# Swapping side chains on a minibinder for SigR

The surface this binder covers is mostly helical, with greasy side chains lying among charged and polar ones. It belongs to the ECF RNA polymerase sigma factor SigR from Planctomycetota, and the 70-residue minibinder meets it mainly through its first helix.

Target sequence: MDAATLAQLLDQHAAALELYAAQWAPTPEDCVQEAFVELAQQRQAPKNPAAWLYRVVRNRALNAARAQRRRVGYEQIAARLRSEQQAGATHQESTVAEALAELEEESREIVMLRLWSGLTWREIAEVSGVPASSAQRCYAEALLQLQKLFEVKV

Starting binder: MSSIDKQMEILLHIIKLVITGKLPPELPYLGISDIERKLRDGEITVEEAKEKVEERVKELSEAYKEAKKQ

Here is the predicted structure of the unmutated complex.
């Protein structure tokens, strides 16, 4: 894969991959950097480089979490956002952050891949291993759970 | 605030729009990568990025409603 295509993919996907990896990894930037190094070393470009990157980043982030033997992730991000938010509408987003952190891991992953990363249901299935129809139902159920958690706190 | 924390704030804003009924959950990708890049590069603030997201949501929701009338 040529350098221009790699630079374009990095510019387009790196930030979204970092937030996705942050669910598990203490240093999500390292997971993403290593995934791009691996992509650059491929003899043949993957047919869907974005889905490939998400799968590699997922695997690296999960391995990093296991090696650390402690939970990192959105709970820490949510806590930082609460401490930085001081008034007004921003406390509603702090509530959403807590609800997002309370979701089951599979549900949170699918919300991230669909809503933030913009993957198709087929791509989500390739990345997560959850069949496409199951991922779609899980997404709908996760949004209902987020709504319920948000309403309780409001 | 780190780049990840800023991105999380944008995501949380989008989730709030979905769960309060302002963004239909069946709409696919919002196409916010340009907003994300500008935020990361310091060209806009988090509040400006949220405003741009709301504008995009309004545009997509209106287009979605028009398509559904068919």
């Amino acid at each position: 894969m040529d350098a221009a295509t790699l630079a374009q993919l990095l510019d387009q996907h790196a930030a979204a991959l970092e937030l996705y990896a942050a669910q598990w990894a203490p240093t999500p930037e390292d997971c993403v950097q290593e995934a791009f190094v691996e992509l650059a070393q491929q003899r043949q470009a993957p047919k869907n480089p974005a889905a490939w990157l998400y799968r590699v980043v997922r695997n690296r982030a999960l391995n990093a979490a296991r090696a650390q033997r402690r939970r990192v992730g959105y709970e820490q991000i949510a806590a930082r956002l609460r401490s930085e938010q001081q008034a007004g509408a921003t406390h509603q987003e702090s509530t959403v952050a807590e609800a997002l952190a309370e979701l089951e891991e599979e549900s949170r992953e699918i919300v991230m891949l669909r809503l933030w990363s913009g993957l198709t249901w087929r791509e989500i299935a390739e990345v997560s291993g959850v069949p496409a129809s199951s991922a779609q139902r899980c997404y709908a159920e996760a949004l209902l759970q987020l709504q319920k958690l948000f309403e309780v706190k409001v | 605030m780190s780049s990840i924390d800023k991105q999380m704030e944008i995501l949380l804003h989008i989730i709030k729009l979905v769960i309060t009924g302002k963004l239909p959950p069946e709409l696919p990708y919002l196409g916010i990568s340009d907003i994300e890049r500008k935020l990361r590069d310091g060209e806009i603030t988090v509040e400006e990025a949220k405003e741009k997201v709301e504008e995009r949501v309004k545009e997509l929701s209106e287009a979605y409603k028009e398509a559904k009338k068919q």

Every structure and binding effect here is computed, not measured. Each design makes swaps in the baseline, the best binder so far, and those swaps carry forward only if it becomes the new baseline.

## 1. What happens to binding if we go with Ile4Arg/Ile15Asn/Val18Ile/Glu36Pro?

Prediction: It gets much weaker. The binder shifts, and although Arg4 finds a salt bridge with target Glu18, Asn15 loses target Leu100 and Pro36 leaves target Trp116. A polar side chain among greasy neighbours and a proline in a helix are both plausible costs.

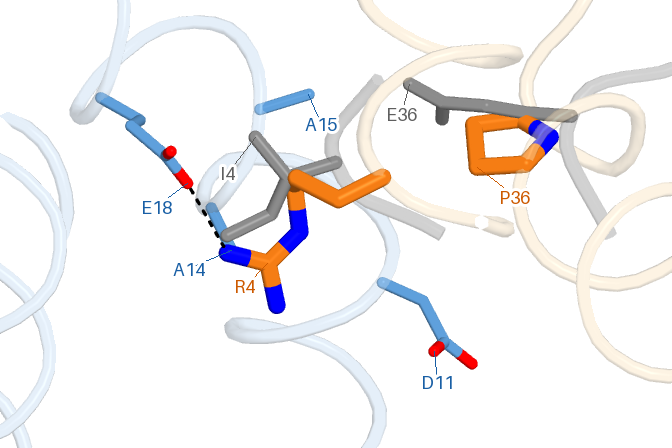
Ile4Arg and Glu36Pro near target Asp11, Ala14, Ala15 and Glu18, with the old binder laid onto the new pose (old side chains gray, new ones orange, target residues blue). The close-ups each come from a single predicted structure, whose polar contacts are dashed; the text counts only contacts that most of the models share.

## 2. Is complex formation favoured or disfavoured by Met1Lys/Ile10Lys/Ile14Val/Ile19Gly?

Prediction: Strongly disfavoured. The binder cannot be placed reliably, so its new contacts are unknown. In the baseline, its Ile10 and Ile14 rest against target Trp116, and its Ile19 meets target Leu146, Gln147 and Phe150. Changing all three probably strips away too much hydrophobic surface.

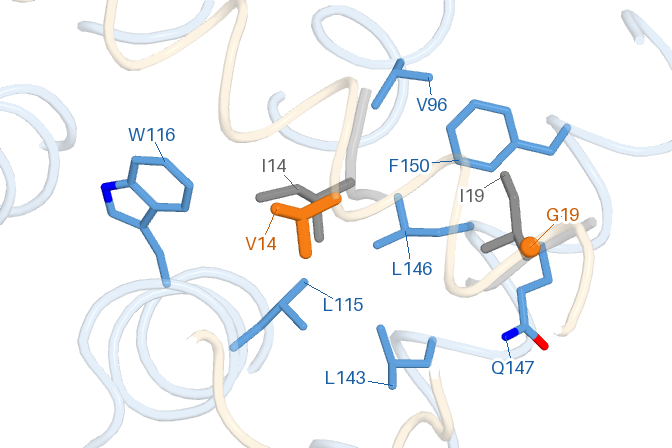
Ile19Gly and Ile14Val with target Leu115, Trp116, Leu146, Gln147 and Phe150.

## 3. Does Asp5Gln/Gln7Val/Met8Tyr/Tyr29Thr improve binding, or is it a liability?

Prediction: It's a liability. Binder Tyr8 keeps target Leu19 and Leu81 but misses Tyr74, Ile77 and Leu100, which the flexible methionine reaches. Binder Gln5 trades a salt bridge with target Arg80 for backbone hydrogen bonds. The stiff ring may fit poorly, though it is only one swap of four.

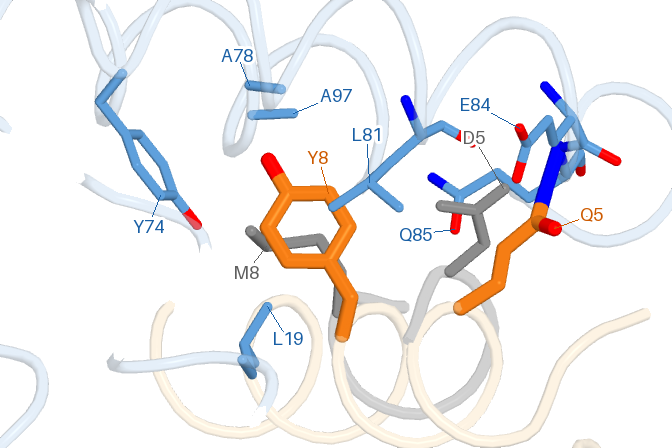
Met8Tyr and Asp5Gln near target Leu19, Tyr74, Leu81, Glu84 and Gln85.

## 4. Is binding stronger or weaker with Asp5Glu/Gln7Phe/Met8Ala/Val18Ile?

Prediction: Much weaker. Binder Glu5 preserves the salt bridge, but Ala8 reaches only target Ile77, and Phe7 loses target Trp116. The space left by shortening position 8 is a likely contributor.

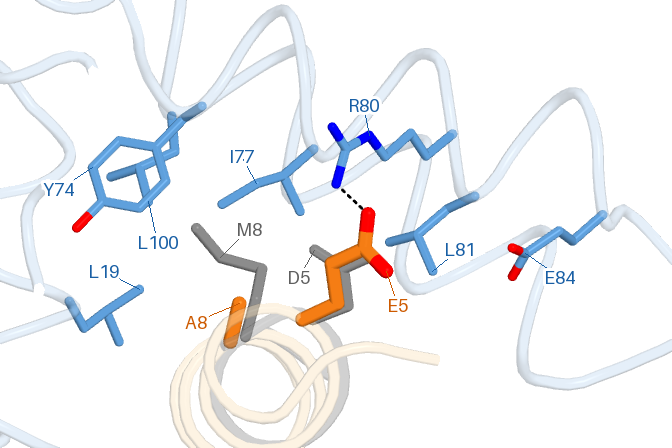
Met8Ala and Asp5Glu near target Leu19, Tyr74, Ile77, Arg80 and Leu81.

## 5. Does Asp5Tyr/Val18Phe/Pro28Trp/Lys50Tyr compromise recognition of the target?

Prediction: Yes, severely. The binder gives up its salt bridges to target Arg80 and Glu93. Its Phe18, perhaps too bulky, also loses valine's hold on target Leu115 and Leu143, though its Trp28 now touches Leu143.

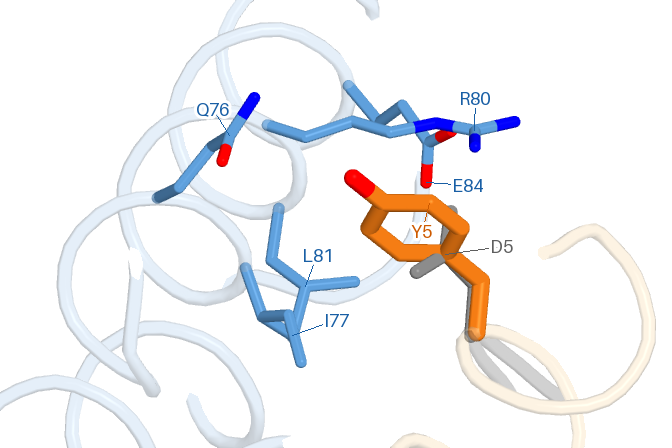
Asp5Tyr beside target Ile77, Arg80, Leu81 and Glu84.

## 6. What happens to binding with Leu11Met/Leu12Ile/Ile15Val/Tyr29Glu?

Prediction: It's roughly unchanged. Binder Met11 and Ile12 keep the leucines' partners, while Val15 holds target Val96 but loses Leu100. Binder position 29 makes no lasting contact either way. Exchanging similar greasy side chains seems to be tolerated here.

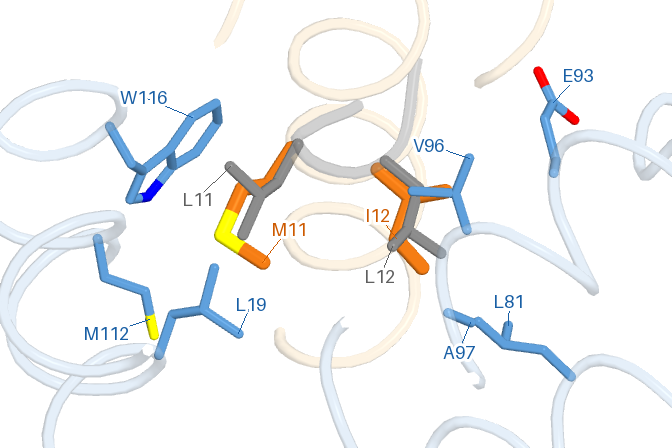
Leu12Ile and Leu11Met with target Leu19, Val96, Ala97, Met112 and Trp116.

## 7. Is complex formation favoured or disfavoured by Leu11Ile?

Prediction: Favoured. Binder Ile11 keeps target Met112 and Trp116 and exchanges Leu19 for Leu115. Nearby, binder Gln7 gains hydrogen bonds to target Trp116 and the backbone of Ala15. Isoleucine branches closer to the backbone than leucine, which may seat the helix differently. This becomes the baseline.

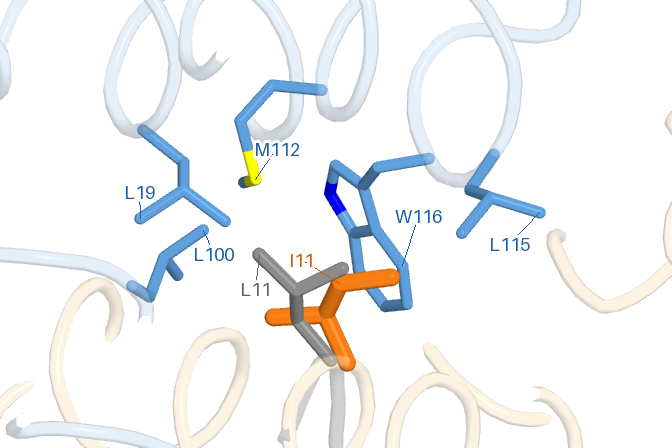
Leu11Ile among target Leu19, Leu100, Met112, Leu115 and Trp116.

## 8. Does Leu12Pro/Ile14Glu/Glu36Asp/Arg37Phe help binding, or is it a liability?

Prediction: It's a serious liability. No dependable arrangement of the complex emerges. Proline could disrupt the binder's main helix where Leu12 meets target Val96 and Ala97, and Glu14 puts a charge where isoleucine lies against target Trp116.

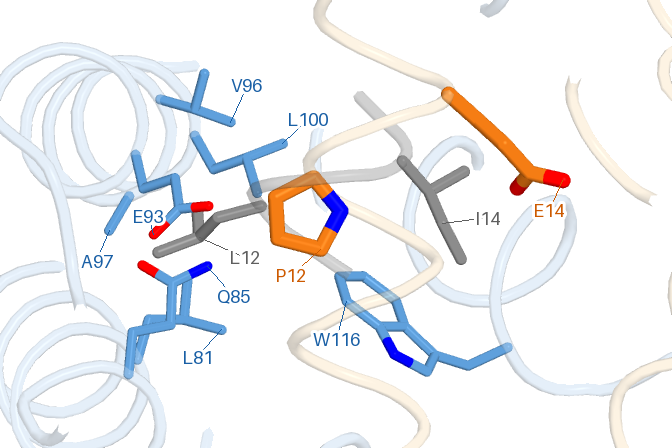
Leu12Pro and Ile14Glu with target Val96, Ala97, Leu100 and Trp116.

## 9. Pick the word for binding with Leu12Val/Pro28Ile/Tyr29Gln/Arg37Gln: stronger or weaker?

Prediction: Neither; about equal. Binder Val12 still covers target Val96 and Ala97, so a smaller branched side chain appears sufficient. Binder Ile28 adds contact with target Arg114 and Tyr139 without a net gain for the design.

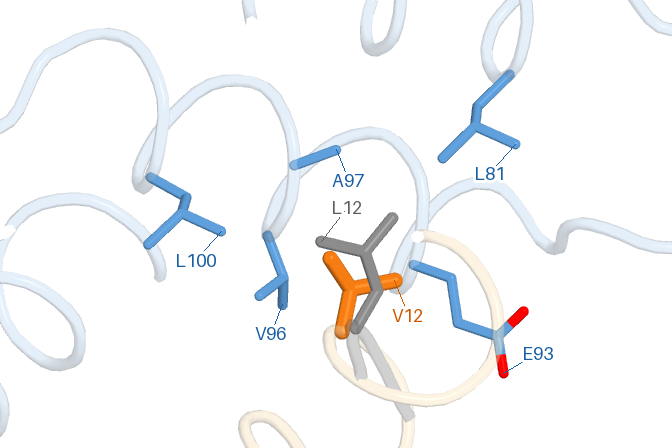
Leu12Val beside target Glu93, Val96, Ala97 and Leu100.

## 10. Does Ile4Thr/Glu9Tyr/Ile15Gly/Ile32Ala compromise recognition?

Prediction: Yes, badly. The binder moves as three isoleucines give way to smaller residues. Its Thr4 loses target Ala22 and Pro28, Gly15 loses target Val96 and Leu100, and Ala32 loses target Trp116. Binder Tyr9 touches target Ala89 and Glu93, apparently too little compensation.

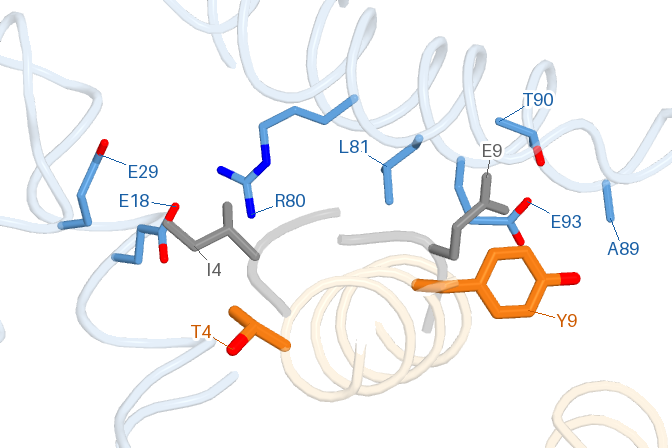
Glu9Tyr and Ile4Thr near target Glu18, Arg80, Ala89 and Glu93.

## 11. What happens to binding if we choose Gln7Glu/Leu12Tyr/Ile15Leu/Arg40Lys?

Prediction: It gets much weaker. Binder Tyr12 and Leu15 touch more target residues, and Lys40 pairs with target Glu18. Yet Glu7 loses glutamine's hydrogen bonds, and binder positions 7, 10 and 32 all part from target Trp116. Extra contacts elsewhere may not repay that loss.

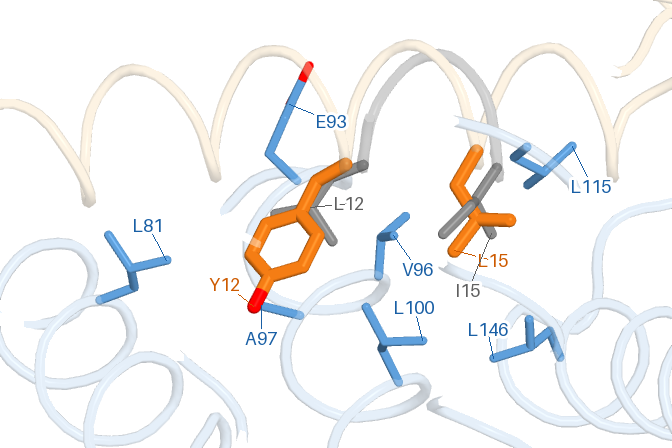
Leu12Tyr and Ile15Leu with target Leu81, Val96, Ala97, Leu100 and Leu146.

## 12. Is complex formation favoured or disfavoured by Asp5Arg/Ile14Tyr/Arg37Phe/Lys50Arg?

Prediction: Strongly disfavoured. Binder Arg5 pairs with target Glu84 but sits near the positive Arg80. Binder Tyr14 loses target Trp116, and Gln7's hydrogen bonds disappear. Since binder Arg50 keeps the bridge to target Glu93, positions 5 and 14 are likelier culprits.

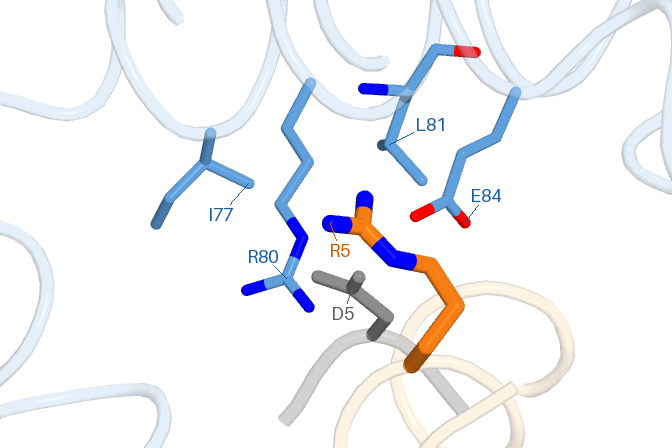
Asp5Arg beside target Ile77, Arg80, Leu81 and Glu84.

## 13. Does Leu12Lys improve binding, or is it a liability?

Prediction: It's a major liability. Binder Lys12 hydrogen-bonds to the backbone of target Glu93 and still touches Val96, but loses Ala97. This lone swap suggests that a charge is costly against the greasy patch where leucine, isoleucine and valine all fit.

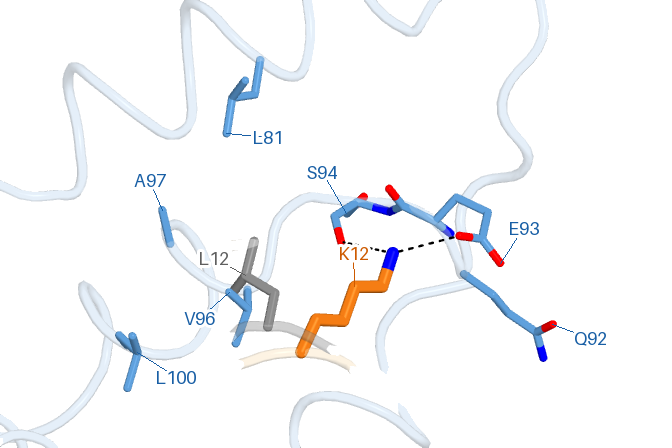
Leu12Lys near target Glu93, Val96, Ala97 and Leu100.

## 14. Does Lys16Ala make binding stronger or weaker?

Prediction: Neither; about equal. Binder Ala16 touches target Gln92 just as lysine does, so the long charged side chain seems dispensable.

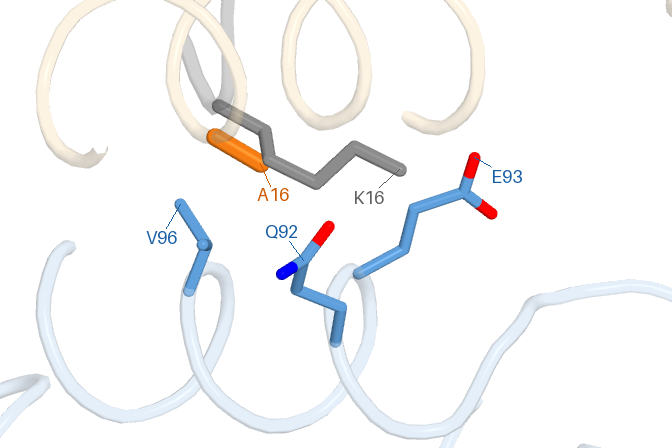
Lys16Ala beside target Gln92, Glu93 and Val96.

## 15. Is recognition compromised by Glu9Asp/Val18Lys/Thr20Asn/Arg37His?

Prediction: Yes, severely. Binder Asp9 remains near the like charge of target Glu93, while Lys18 brings a charge to target Leu115 and Leu143. Little contact is lost, but burying lysine among leucines could explain the drop.

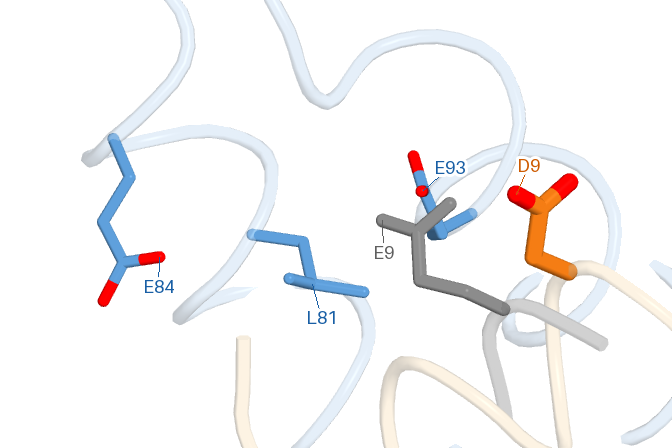
Glu9Asp near target Leu81, Glu84 and Glu93.

## 16. What happens to binding if we go with Ile19Leu?

Prediction: Nothing really; it's roughly unchanged. Binder Leu19 keeps target Leu146, Gln147 and Phe150 and adds a backbone hydrogen bond to Gln147. This patch seems to accept either greasy shape.

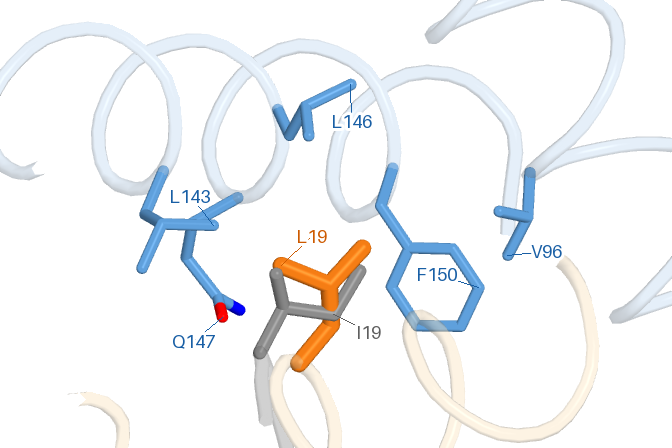
Ile19Leu against target Leu146, Gln147 and Phe150.

## 17. Is complex formation favoured or disfavoured by Asp5Gln?

Prediction: Neither; it is essentially unaffected. Binder Gln5 only grazes target Arg80, so aspartate's salt bridge appears optional. That points to the other swaps as the trouble in design 3, although the baseline differs.

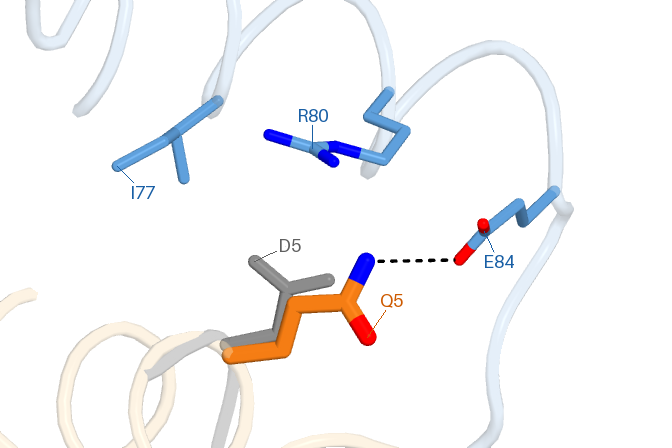
Asp5Gln near target Ile77, Arg80 and Glu84.

## 18. Does Glu9Asp/Leu12Ile/Ile14Glu/Ile32Leu improve binding, or is it a liability?

Prediction: It's a large liability. Binder Ile12 and Leu32 keep their partners, but Glu14 scarcely reaches target Trp116, and Gln7's hydrogen bonds go. Replacing the greasy residue at 14 with a charge is a plausible cause, though no design tests it alone.

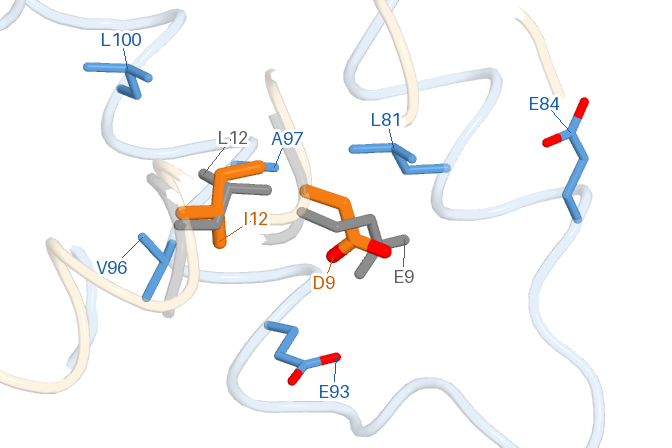
Leu12Ile and Glu9Asp near target Glu84, Glu93, Val96 and Ala97.

## 19. Is binding stronger or weaker with Met8Arg/Ile11Tyr/His13Leu/Glu36Arg?

Prediction: Much stronger. Binder Tyr11 lies against target Leu19, Met112 and Trp116 and hydrogen-bonds to the backbone of Met112. Binder Arg36 adds a hydrogen bond to the backbone of target Trp116. Arg8, long and flexible like methionine, spans target Leu19, Tyr74 and Ile77 despite the nearby positive Arg80.

The binder loses the hydrogen bonds from Gln7 and from His13 to target Glu93, so neither looks essential. Pairing greasy contact with backbone hydrogen bonds may explain the gain, but no single swap can take the credit. All four carry forward.

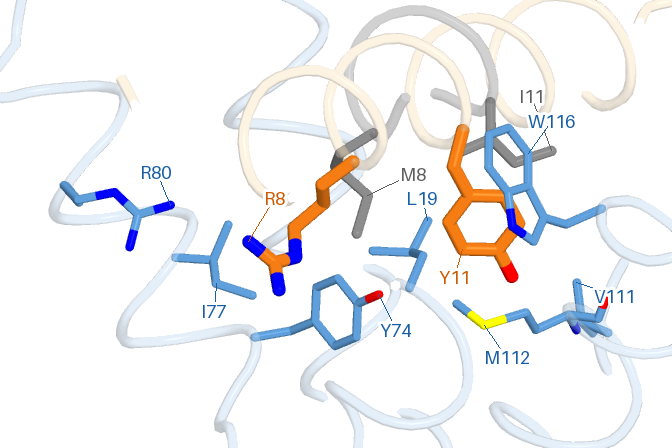
Ile11Tyr and Met8Arg among target Leu19, Tyr74, Ile77, Arg80, Met112 and Trp116.

## What this target wants

Design 19 is the best overall, with a confidently modelled interface and much stronger predicted binding than the start.

Final binder: MSSIDKQREIYLLIIKLVITGKLPPELPYLGISDIRRKLRDGEITVEEAKEKVEERVKELSEAYKEAKKQ

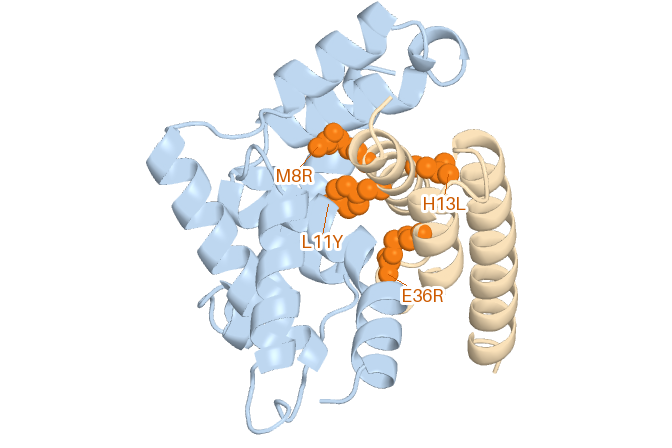
The whole final complex, with the target pale blue, the binder pale orange and side chains that differ from the start as orange spheres.

The predictions favour a largely hydrophobic face on the binder's first helix. Its Ile10, Tyr11 and Ile14 surround target Trp116, Leu12 and Ile15 cover target Val96, and Val18 and Ile19 extend the face to target Leu143 and Phe150. Position 12 suits leucine, isoleucine or valine, and position 19 takes isoleucine or leucine.

At binder position 11, isoleucine is predicted to beat leucine. The most favoured combination has tyrosine there, a long flexible arginine at 8, leucine at 13, and arginine at 36 reaching the target backbone. The charges at binder positions 5 and 16 each appear optional.

The clearest thing to avoid is lysine at binder position 12. With less certainty, because the swaps come in groups, the predictions also disfavour charges at 10, 14 and 18, helix prolines, and cutting positions 8, 15 or 19 down to alanine or glycine.